Editing a minibinder against a pyridoxamine 5'-phosphate oxidase family protein

The target is a pyridoxamine 5'-phosphate oxidase family protein from Bacillota, or possibly one domain of it.

Target sequence: METEFEKQQALFWQQVGEHGCMVLSTSLHDEVTSRMMSFLLLEGELWFQTDRRFQKYRQLRENPRVSLCRDNMTIQGLCREVGRPSDNPAFCEKYRQFFSRSYRLYTGLEEERLFAITPVKAQKWMYDEDGQPYVETLDFRQRVYEKEAYPCQKSSCPSF

Starting binder sequence: MKIHVEIDVGGQFIEILADNITEEEKKKLKEKAKEILKLEPLLSADTVGYELEKFLEEIRNES

In silico complex, binder last:
């Protein structure tokens, strides 16, 4: 029997898609940097490649905690280095298909490194049919799905 | 030798490897990145960085 978590996880991944672009935030010693990255969804993890000479690589080497954002979706995750992307046929097959320019330019370079992000928590900001905001949360560690109304005041002034 | 250089473009942290970039060159790279992202706003930062490295070589070869 499919659990509510499993059902909602499948819907969340369907919205993320097999491939896509998301903003990746990395950090180390209170320095946070963010940039657009290209991702593949492979077996419930988000995979990407980058150059080991970059600051984001140095940040990830010491701090695996990352945040991803696209549209109304956020994902908090733990990022691990897997190796060289050229040594991973499953990654290469899909990356060549969906990100062919990046594949031709970078995937074979000695300095390129492959990362996988294991999701810890995902959230999606939503509105119901009456326009009221709510948040859907997937907790991947506890395997819990929650849907919670976001507190708002319809008569709130946009004052400060 | 090439060193890490960061270009902040619209809040994105774009990274490239280049030799001794001047302040004038950095300004030109920022403007070029804005042009690229205007046409392809979802392009990955590493790919934008590649285009910037190419552009830097072009402007240096024109001198």
């Amino acid at each position: 029997m499919e659990t509510e978590f499993e059902k909602q996880q499948a819907l969340f991944w369907q919205q993320v898609g097999e491939h896509g672009c998301m903003v990746l935030s990395t950090s180390l010693h209170d320095e946070v940097t963010s940039r657009m990255m290209s991702f593949l969804l492979l077996e419930g993890e988000l995979w990407f490649q980058t150059d080991r000479r970059f600051q984001k690589y140095r940040q990830l080497r010491e701090n695996p905690r990352v945040s991803l954002c696209r549209d109304n979706m956020t994902i908090q995750g733990l990022c691990r280095e897997v190796g060289r992307p050229s040594d991973n046929p499953a990654f290469c097959e899909k990356y060549r298909q969906f990100f062919s320019r990046s594949y031709r330019l970078y995937t074979g370079l000695e300095e390129e490194r492959l990362f996988a992000i294991t999701p810890v928590k995902a959230q999606k900001w939503m509105y119901d049919e009456d326009g009221q905001p709510y948040v859907e949360t997937l907790d991947f560690r506890q395997r819990v799905y929650e849907k919670e109304a976001y507190p708002c005041q319809k008569s709130s002034c946009p004052s400060f | 030798m090439k060193i890490h250089v960061e270009i902040d473009v619209g809040g994105q942290f774009i990274e490239i490897l280049a030799d001794n970039i001047t302040e004038e060159e950095k300004k030109k790279l920022k403007e070029k990145a804005k042009e690229i992202l205007k046409l392809e706003p979802l392009l990955s930062a590493d790919t934008v960085g590649y285009e910037l490295e190419k552009f830097l070589e072009e402007i240096r070869n024109e001198s």

All structures and effects on binding are computed predictions, not measurements.

The first step is Q12F+D46L. Binder Q12, on strand 2, hydrogen-bonds to the backbone of target M36. Binder D46, on helix 2, hydrogen-bonds to target T50, rests against F54 and forms a salt bridge with K56. With these edits, the binder is expected to bind far less tightly, and the starting design remains the parent sequence. The variant cannot be placed reliably on the target. Losing polar bonds is a likely cause, though neither edit is isolated.

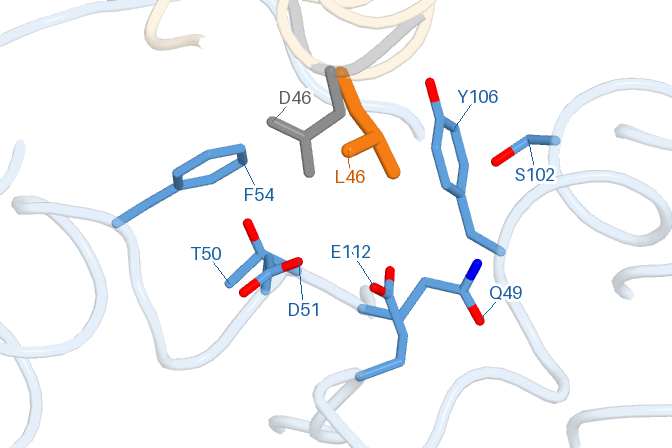
D46L overlaid on the parent pose near target T50, F54, Y106 and E112, with the old side chain gray, the new one orange and target residues blue. The close-ups each come from a single predicted structure, whose polar contacts are dashed; the description keeps to bonds found in a majority of the models.

The next step, Y50M, changes a helix 2 tyrosine that lies against target L105 and Y106. The result is predicted to be a looser binder than the parent sequence and is dropped. Methionine touches the same residues, but binder D46 loses its backbone hydrogen bond to target Y106. A flexible chain may support this patch less well than a ring.

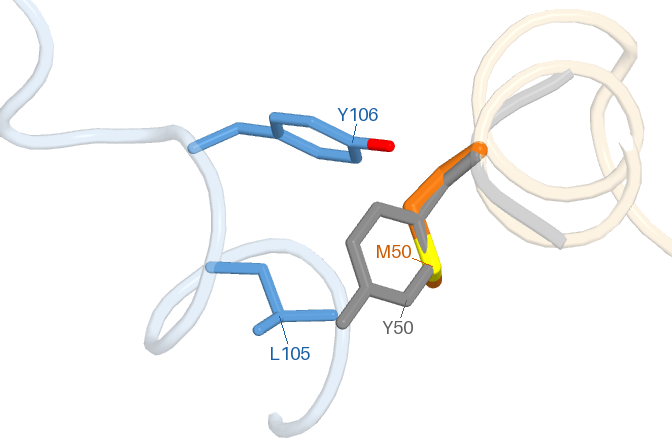
Y50M beside target L105 and Y106.

Y50L puts leucine in place of the same tyrosine next to target L105 and Y106. This edit is predicted to be detrimental to binding and is not kept. Leucine retains both neighbors, and binder D46 gains packing against target Y106. The contacts do not explain the loss, although both replacements suggest that an aromatic ring fits better.

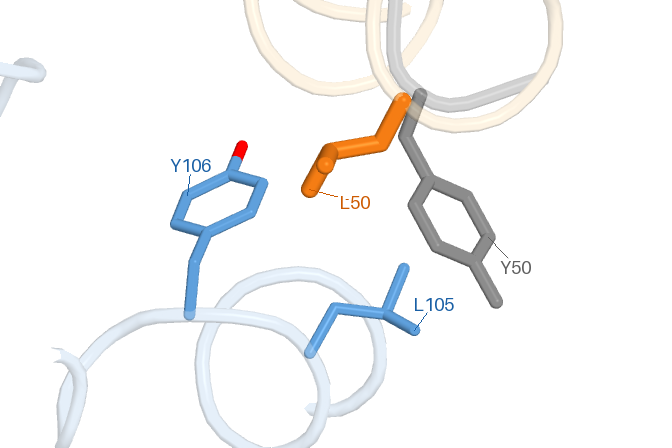
Y50L beside target L105 and Y106.

A45H+Y50L pairs that leucine with an edit at binder A45, a helix 2 residue that touches target R35 and shares a backbone hydrogen bond with M36. In this variant, predicted recognition of the target is much poorer, and the parent sequence stands. No dependable complex emerges. Since Y50L alone costs less, histidine probably adds harm by crowding the closely paired backbones.

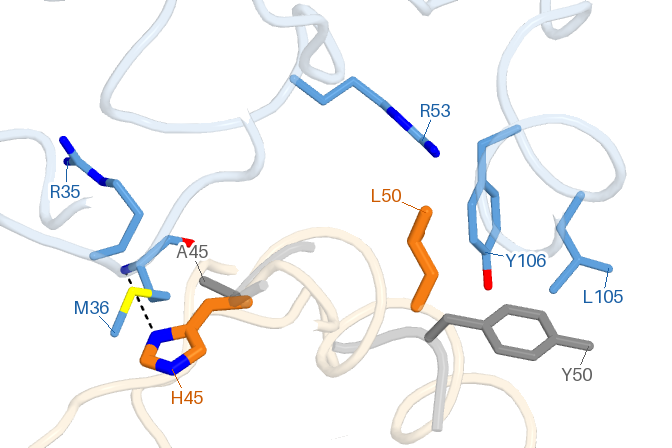
A45H+Y50L with target R35, M36, L105 and Y106.

D46E lengthens the binder aspartate that contacts target T50, F54 and K56 and sits near E112. Modelled binding is sharply diminished, and the edit is discarded. Its new contacts are uncertain. Because the charge is unchanged, length probably matters: glutamate may overshoot its partners or approach the negative target E112 too closely.

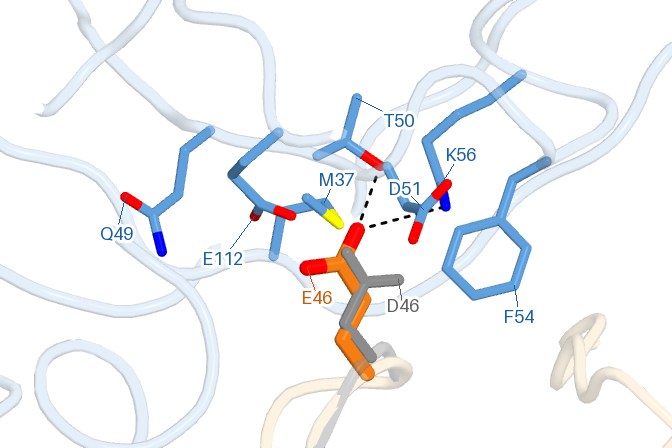
D46E among target T50, F54, K56 and E112.

F13R+E15D alters strand 2. Binder F13 touches target T33 and Q55 and pairs with the S34 backbone. Binder E15 lies against target F54 and Q55, hydrogen-bonds to the Q55 and K56 backbone, and forms a salt bridge with K56. With both edits, the binder is expected to bind far less tightly, so neither is kept. Its placement is unresolved. Arginine may be unwelcome near the target's positive side chains, or aspartate may fall short of its partners.

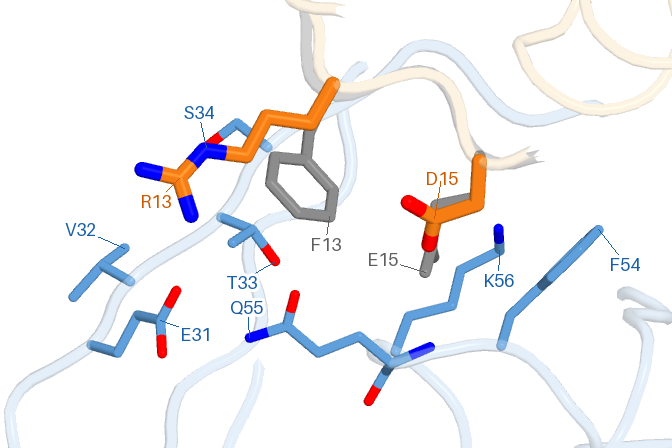
F13R+E15D overlaid on the parent pose near target T33, S34, Q55 and K56.

In E6N+T47I, the old strand 1 glutamate grazes target Q55, and the old helix 2 threonine only brushes target R101, S102 and Y106. The variant is predicted to be about as tight a binder as the parent sequence, which stays. Binder N6 makes no lasting contact, while I47 settles against target R101, S102 and Y106. The added packing may be worth little, or the edits may offset each other.

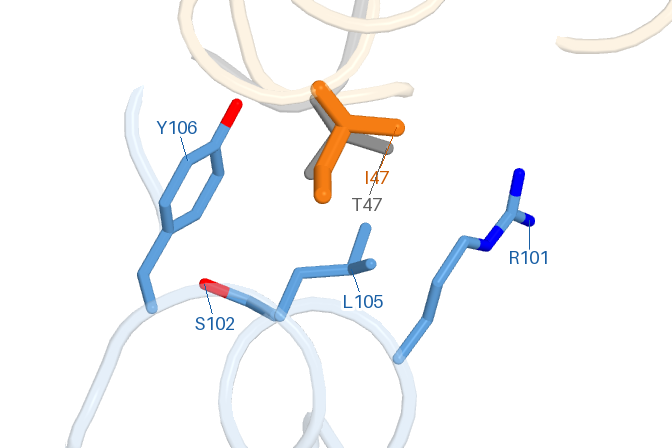
T47I near target R101, S102 and Y106.

F13Q+S44V replaces the phenylalanine beside target T33 and Q55 and a loop serine that touches target M37. The pair is predicted to be highly detrimental to binding and is dropped. Binder Q13 keeps the backbone pairing and hydrogen-bonds to target R35 and Q55, while binder V44 contacts target M36, M37 and S38. However, binder E40 loses its salt bridge to target R101, so a disturbed loop may outweigh the new contacts.

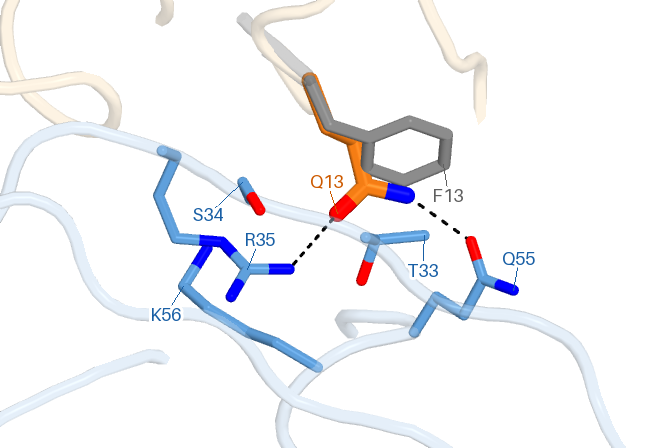
F13Q with target T33, S34, R35 and Q55.

E15D+E51Y shortens the glutamate bound to target F54, Q55 and K56 and replaces a helix 2 glutamate that scarcely reaches target R101. Predicted recognition is essentially intact, and the parent sequence is unchanged. Binder D15 keeps the salt bridge but loses the bond to the target K56 backbone, and binder Y51 hydrogen-bonds to target R101. Target Q55 now packs against binder E6 instead of positions 13 and 15. Aspartate seems tolerable, which points tentatively to arginine as the problem in F13R+E15D.

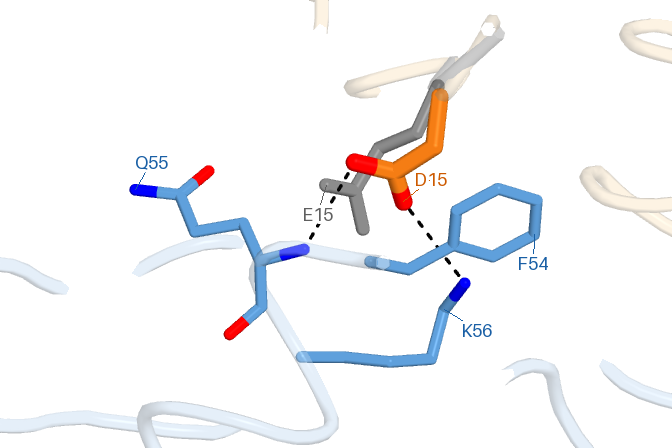
E15D beside target F54, Q55 and K56.

Q12E turns the amide that bonds to the target M36 backbone into an acid. Computed binding is greatly diminished, and the edit is rejected. No reliable binding position is found. Glutamate has nearly the shape of glutamine but cannot donate a side-chain hydrogen bond, so this site probably needs a donor or tolerates charge poorly.

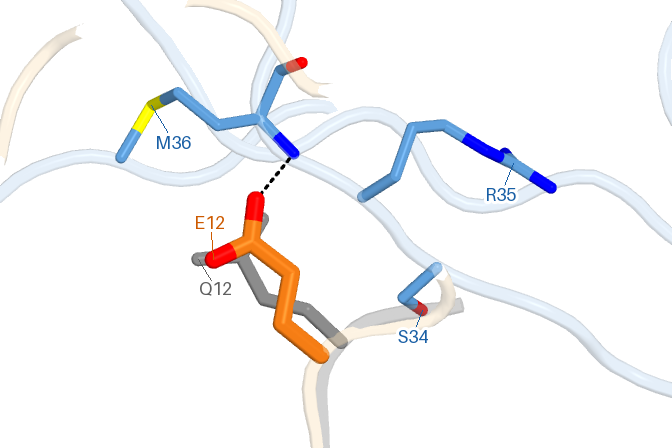
Q12E near target S34, R35 and M36.

L42Y+T47V changes a loop leucine in faint contact with target C21 and M36, along with the threonine that brushes target R101, S102 and Y106. With these edits, the binder is expected to bind more tightly, and it becomes the parent sequence. Binder Y42 rests on target C21 and binder V47 on target R101 and S102, although binder Y50 loses its packing with target Y106. Filling loosely occupied spaces probably helps, but neither edit can be credited alone.

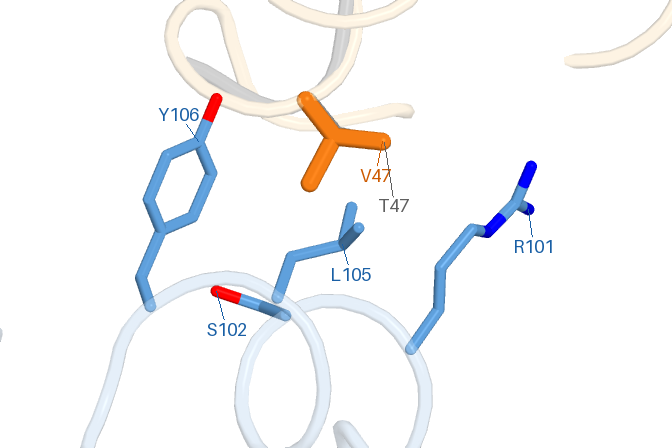
T47V near target R101, S102 and Y106.

S44D places an acid at the loop position that touches target M37. The result is predicted to be a tighter binder than the parent sequence and replaces it. Aspartate contacts target M37 and S38 and hydrogen-bonds to the S38 backbone, while binder Y42 gains packing with target M36. The carboxylate likely anchors the loop by accepting a bond from a backbone amide.

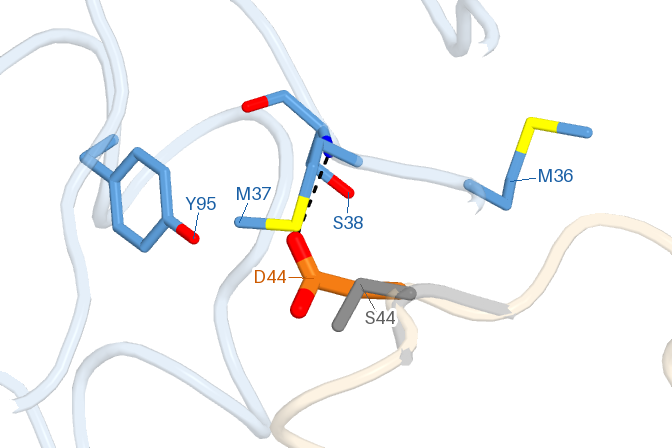
S44D with target M36, M37, S38 and Y95.

Q12L+I16W changes the glutamine bonded to target M36 and a strand 2 isoleucine that grazes target F54. These edits are predicted to be detrimental to binding and are not kept. Binder L12 only skims target S34 and R35, and binder W16 gains no firmer hold on target F54. Binder D44 adds a hydrogen bond to target S38, but losing the glutamine's bond probably matters more.

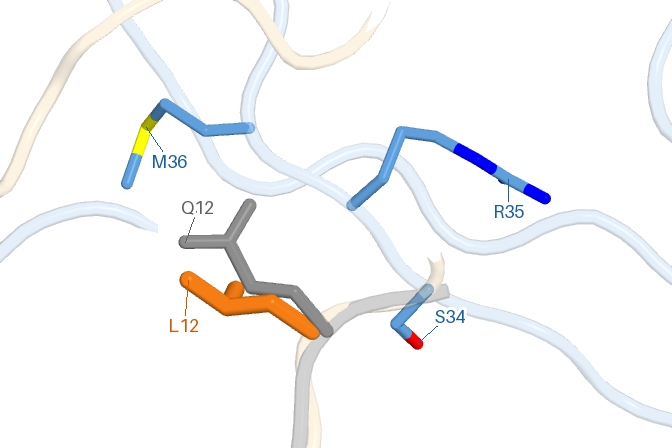
Q12L near target S34, R35 and M36.

E40Y+D44L replaces two loop acids, one paired with target R101 and the other bonded to the target S38 backbone. In this variant, predicted recognition is much poorer, and the parent sequence is retained. The complex is too uncertain for contacts to be assigned. Removing both carboxylates plausibly leaves the loop without its polar anchors.

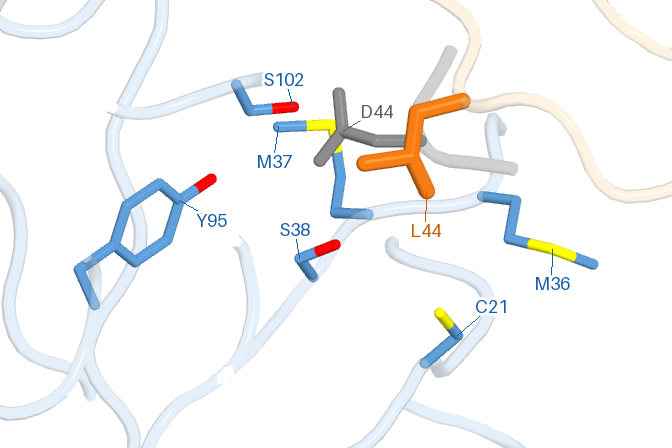
D44L among target M36, M37, S38 and Y95.

E40W+D44T exchanges the same partners of target R101 and S38 for tryptophan and threonine. Modelled binding is severely diminished, and the pair is discarded. Again the binder has no well-defined placement. A hydroxyl at position 44 apparently cannot make up for the missing acids, whose separate contributions remain unclear.

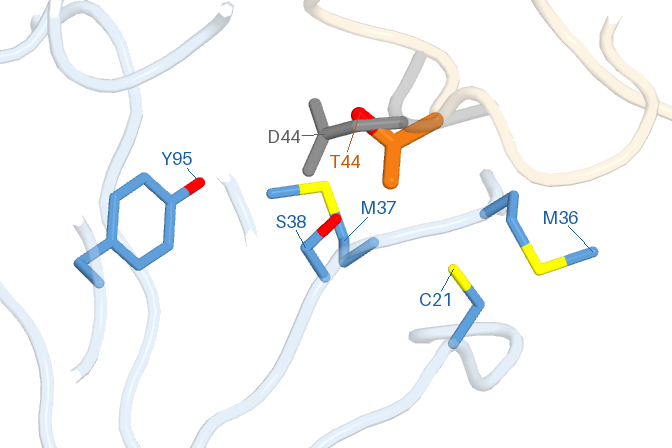
D44T among target M36, M37, S38 and Y95.

H4R+D44S changes a strand 1 histidine lying against target F54 and returns the aspartate at target M37 and S38 to serine. With these edits, the binder is expected to bind less tightly, so the parent sequence stays. Binder R4 touches target F54 and Q55 but approaches the positive R58, and binder E51 gains a salt bridge to target R101. Serine keeps only the target M37 contact. The lost backbone bond fits the S44D result, and charge repulsion may add to the cost.

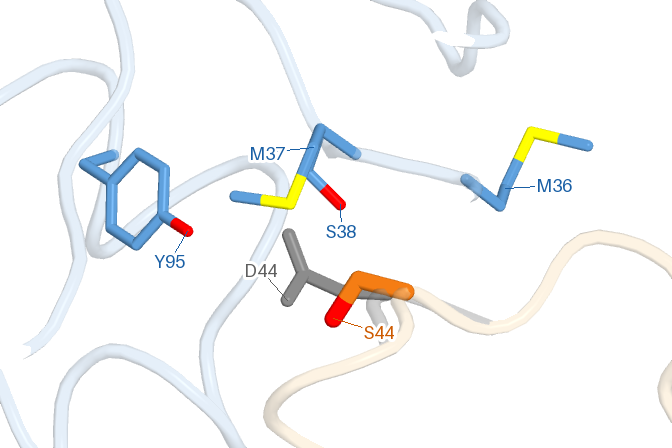
D44S with target M36, M37, S38 and Y95.

E15M replaces the strand 2 glutamate that lies against target F54, bonds to the Q55 and K56 backbone and pairs with the K56 charge. The result is predicted to be a far looser binder than the parent sequence and is dropped. Methionine's contacts cannot be established. Since aspartate is tolerated here in E15D+E51Y, the carboxylate probably matters more than side-chain length.

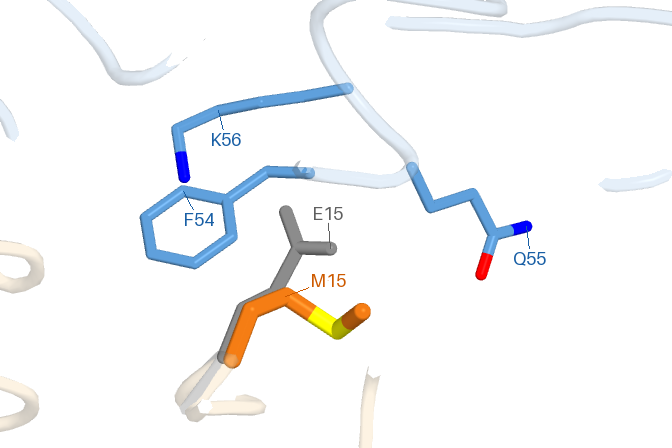
E15M overlaid on the parent pose beside target F54, Q55 and K56.

H4S+F13T puts small hydroxyl side chains in place of the histidine on target F54 and the phenylalanine on target T33 and Q55. The pair is predicted to be beneficial for binding, and the variant becomes the parent sequence. Binder S4 still touches target F54. Binder T13 gives up target Q55 but keeps the T33 contact and S34 pairing, and binder D44 gains a hydrogen bond to target S38. Threonine's preference for strands may help, though the contacts do not settle the cause and neither edit is isolated.

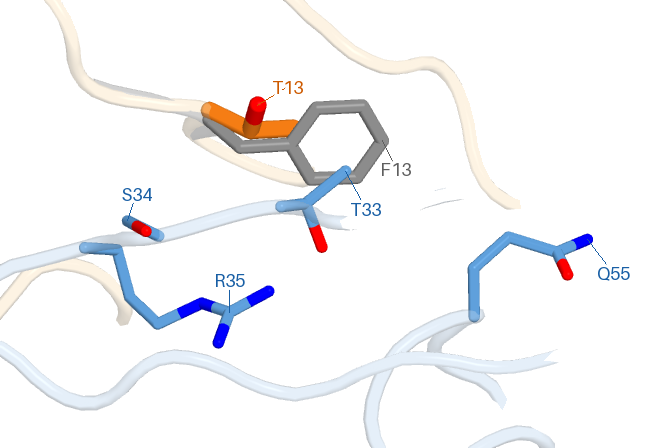
F13T with target T33, S34, R35 and Q55.

The best design overall carries H4S+F13T+L42Y+S44D+T47V. It is predicted to bind far more tightly than the starting design, and its interface is modelled with confidence.

Final binder sequence: MKISVEIDVGGQTIEILADNITEEEKKKLKEKAKEILKLEPYLDADVVGYELEKFLEEIRNES

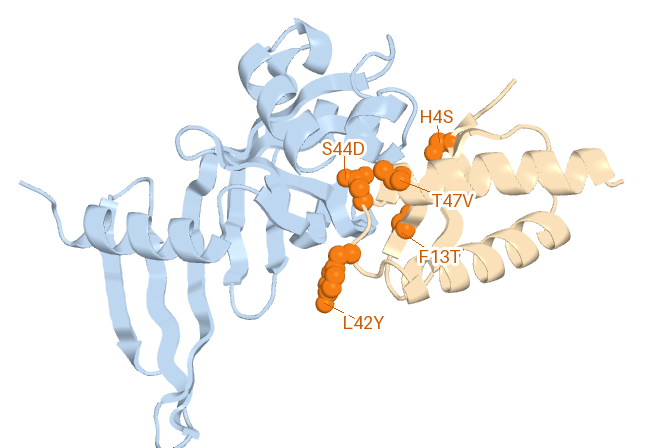
The final complex, with the target pale blue, the binder pale orange and the side chains that differ from the start as orange spheres.

Against this target, the predictions favor precisely placed polar groups on binder strand 2, helix 2 and the loop before that helix. These are glutamine at binder position 12 for the target M36 backbone, an acid at 15 for target Q55 and K56, aspartate at 44 for target S38, and aspartate at 46 for target T50 and K56. Binder E40, paired with target R101, also appears worth keeping, although it is never edited alone.

Around these anchors, the predictions favor a small residue at binder position 45 and tyrosine at 50 against target L105. Tyrosine at binder position 42 with valine at 47, and serine at 4 with threonine at 13, are favored as pairs. The predictions argue against lengthening binder D46, removing the anchoring acids or replacing binder Q12, and more tentatively against arginine at binder positions 4 and 13, near the target's positive side chains.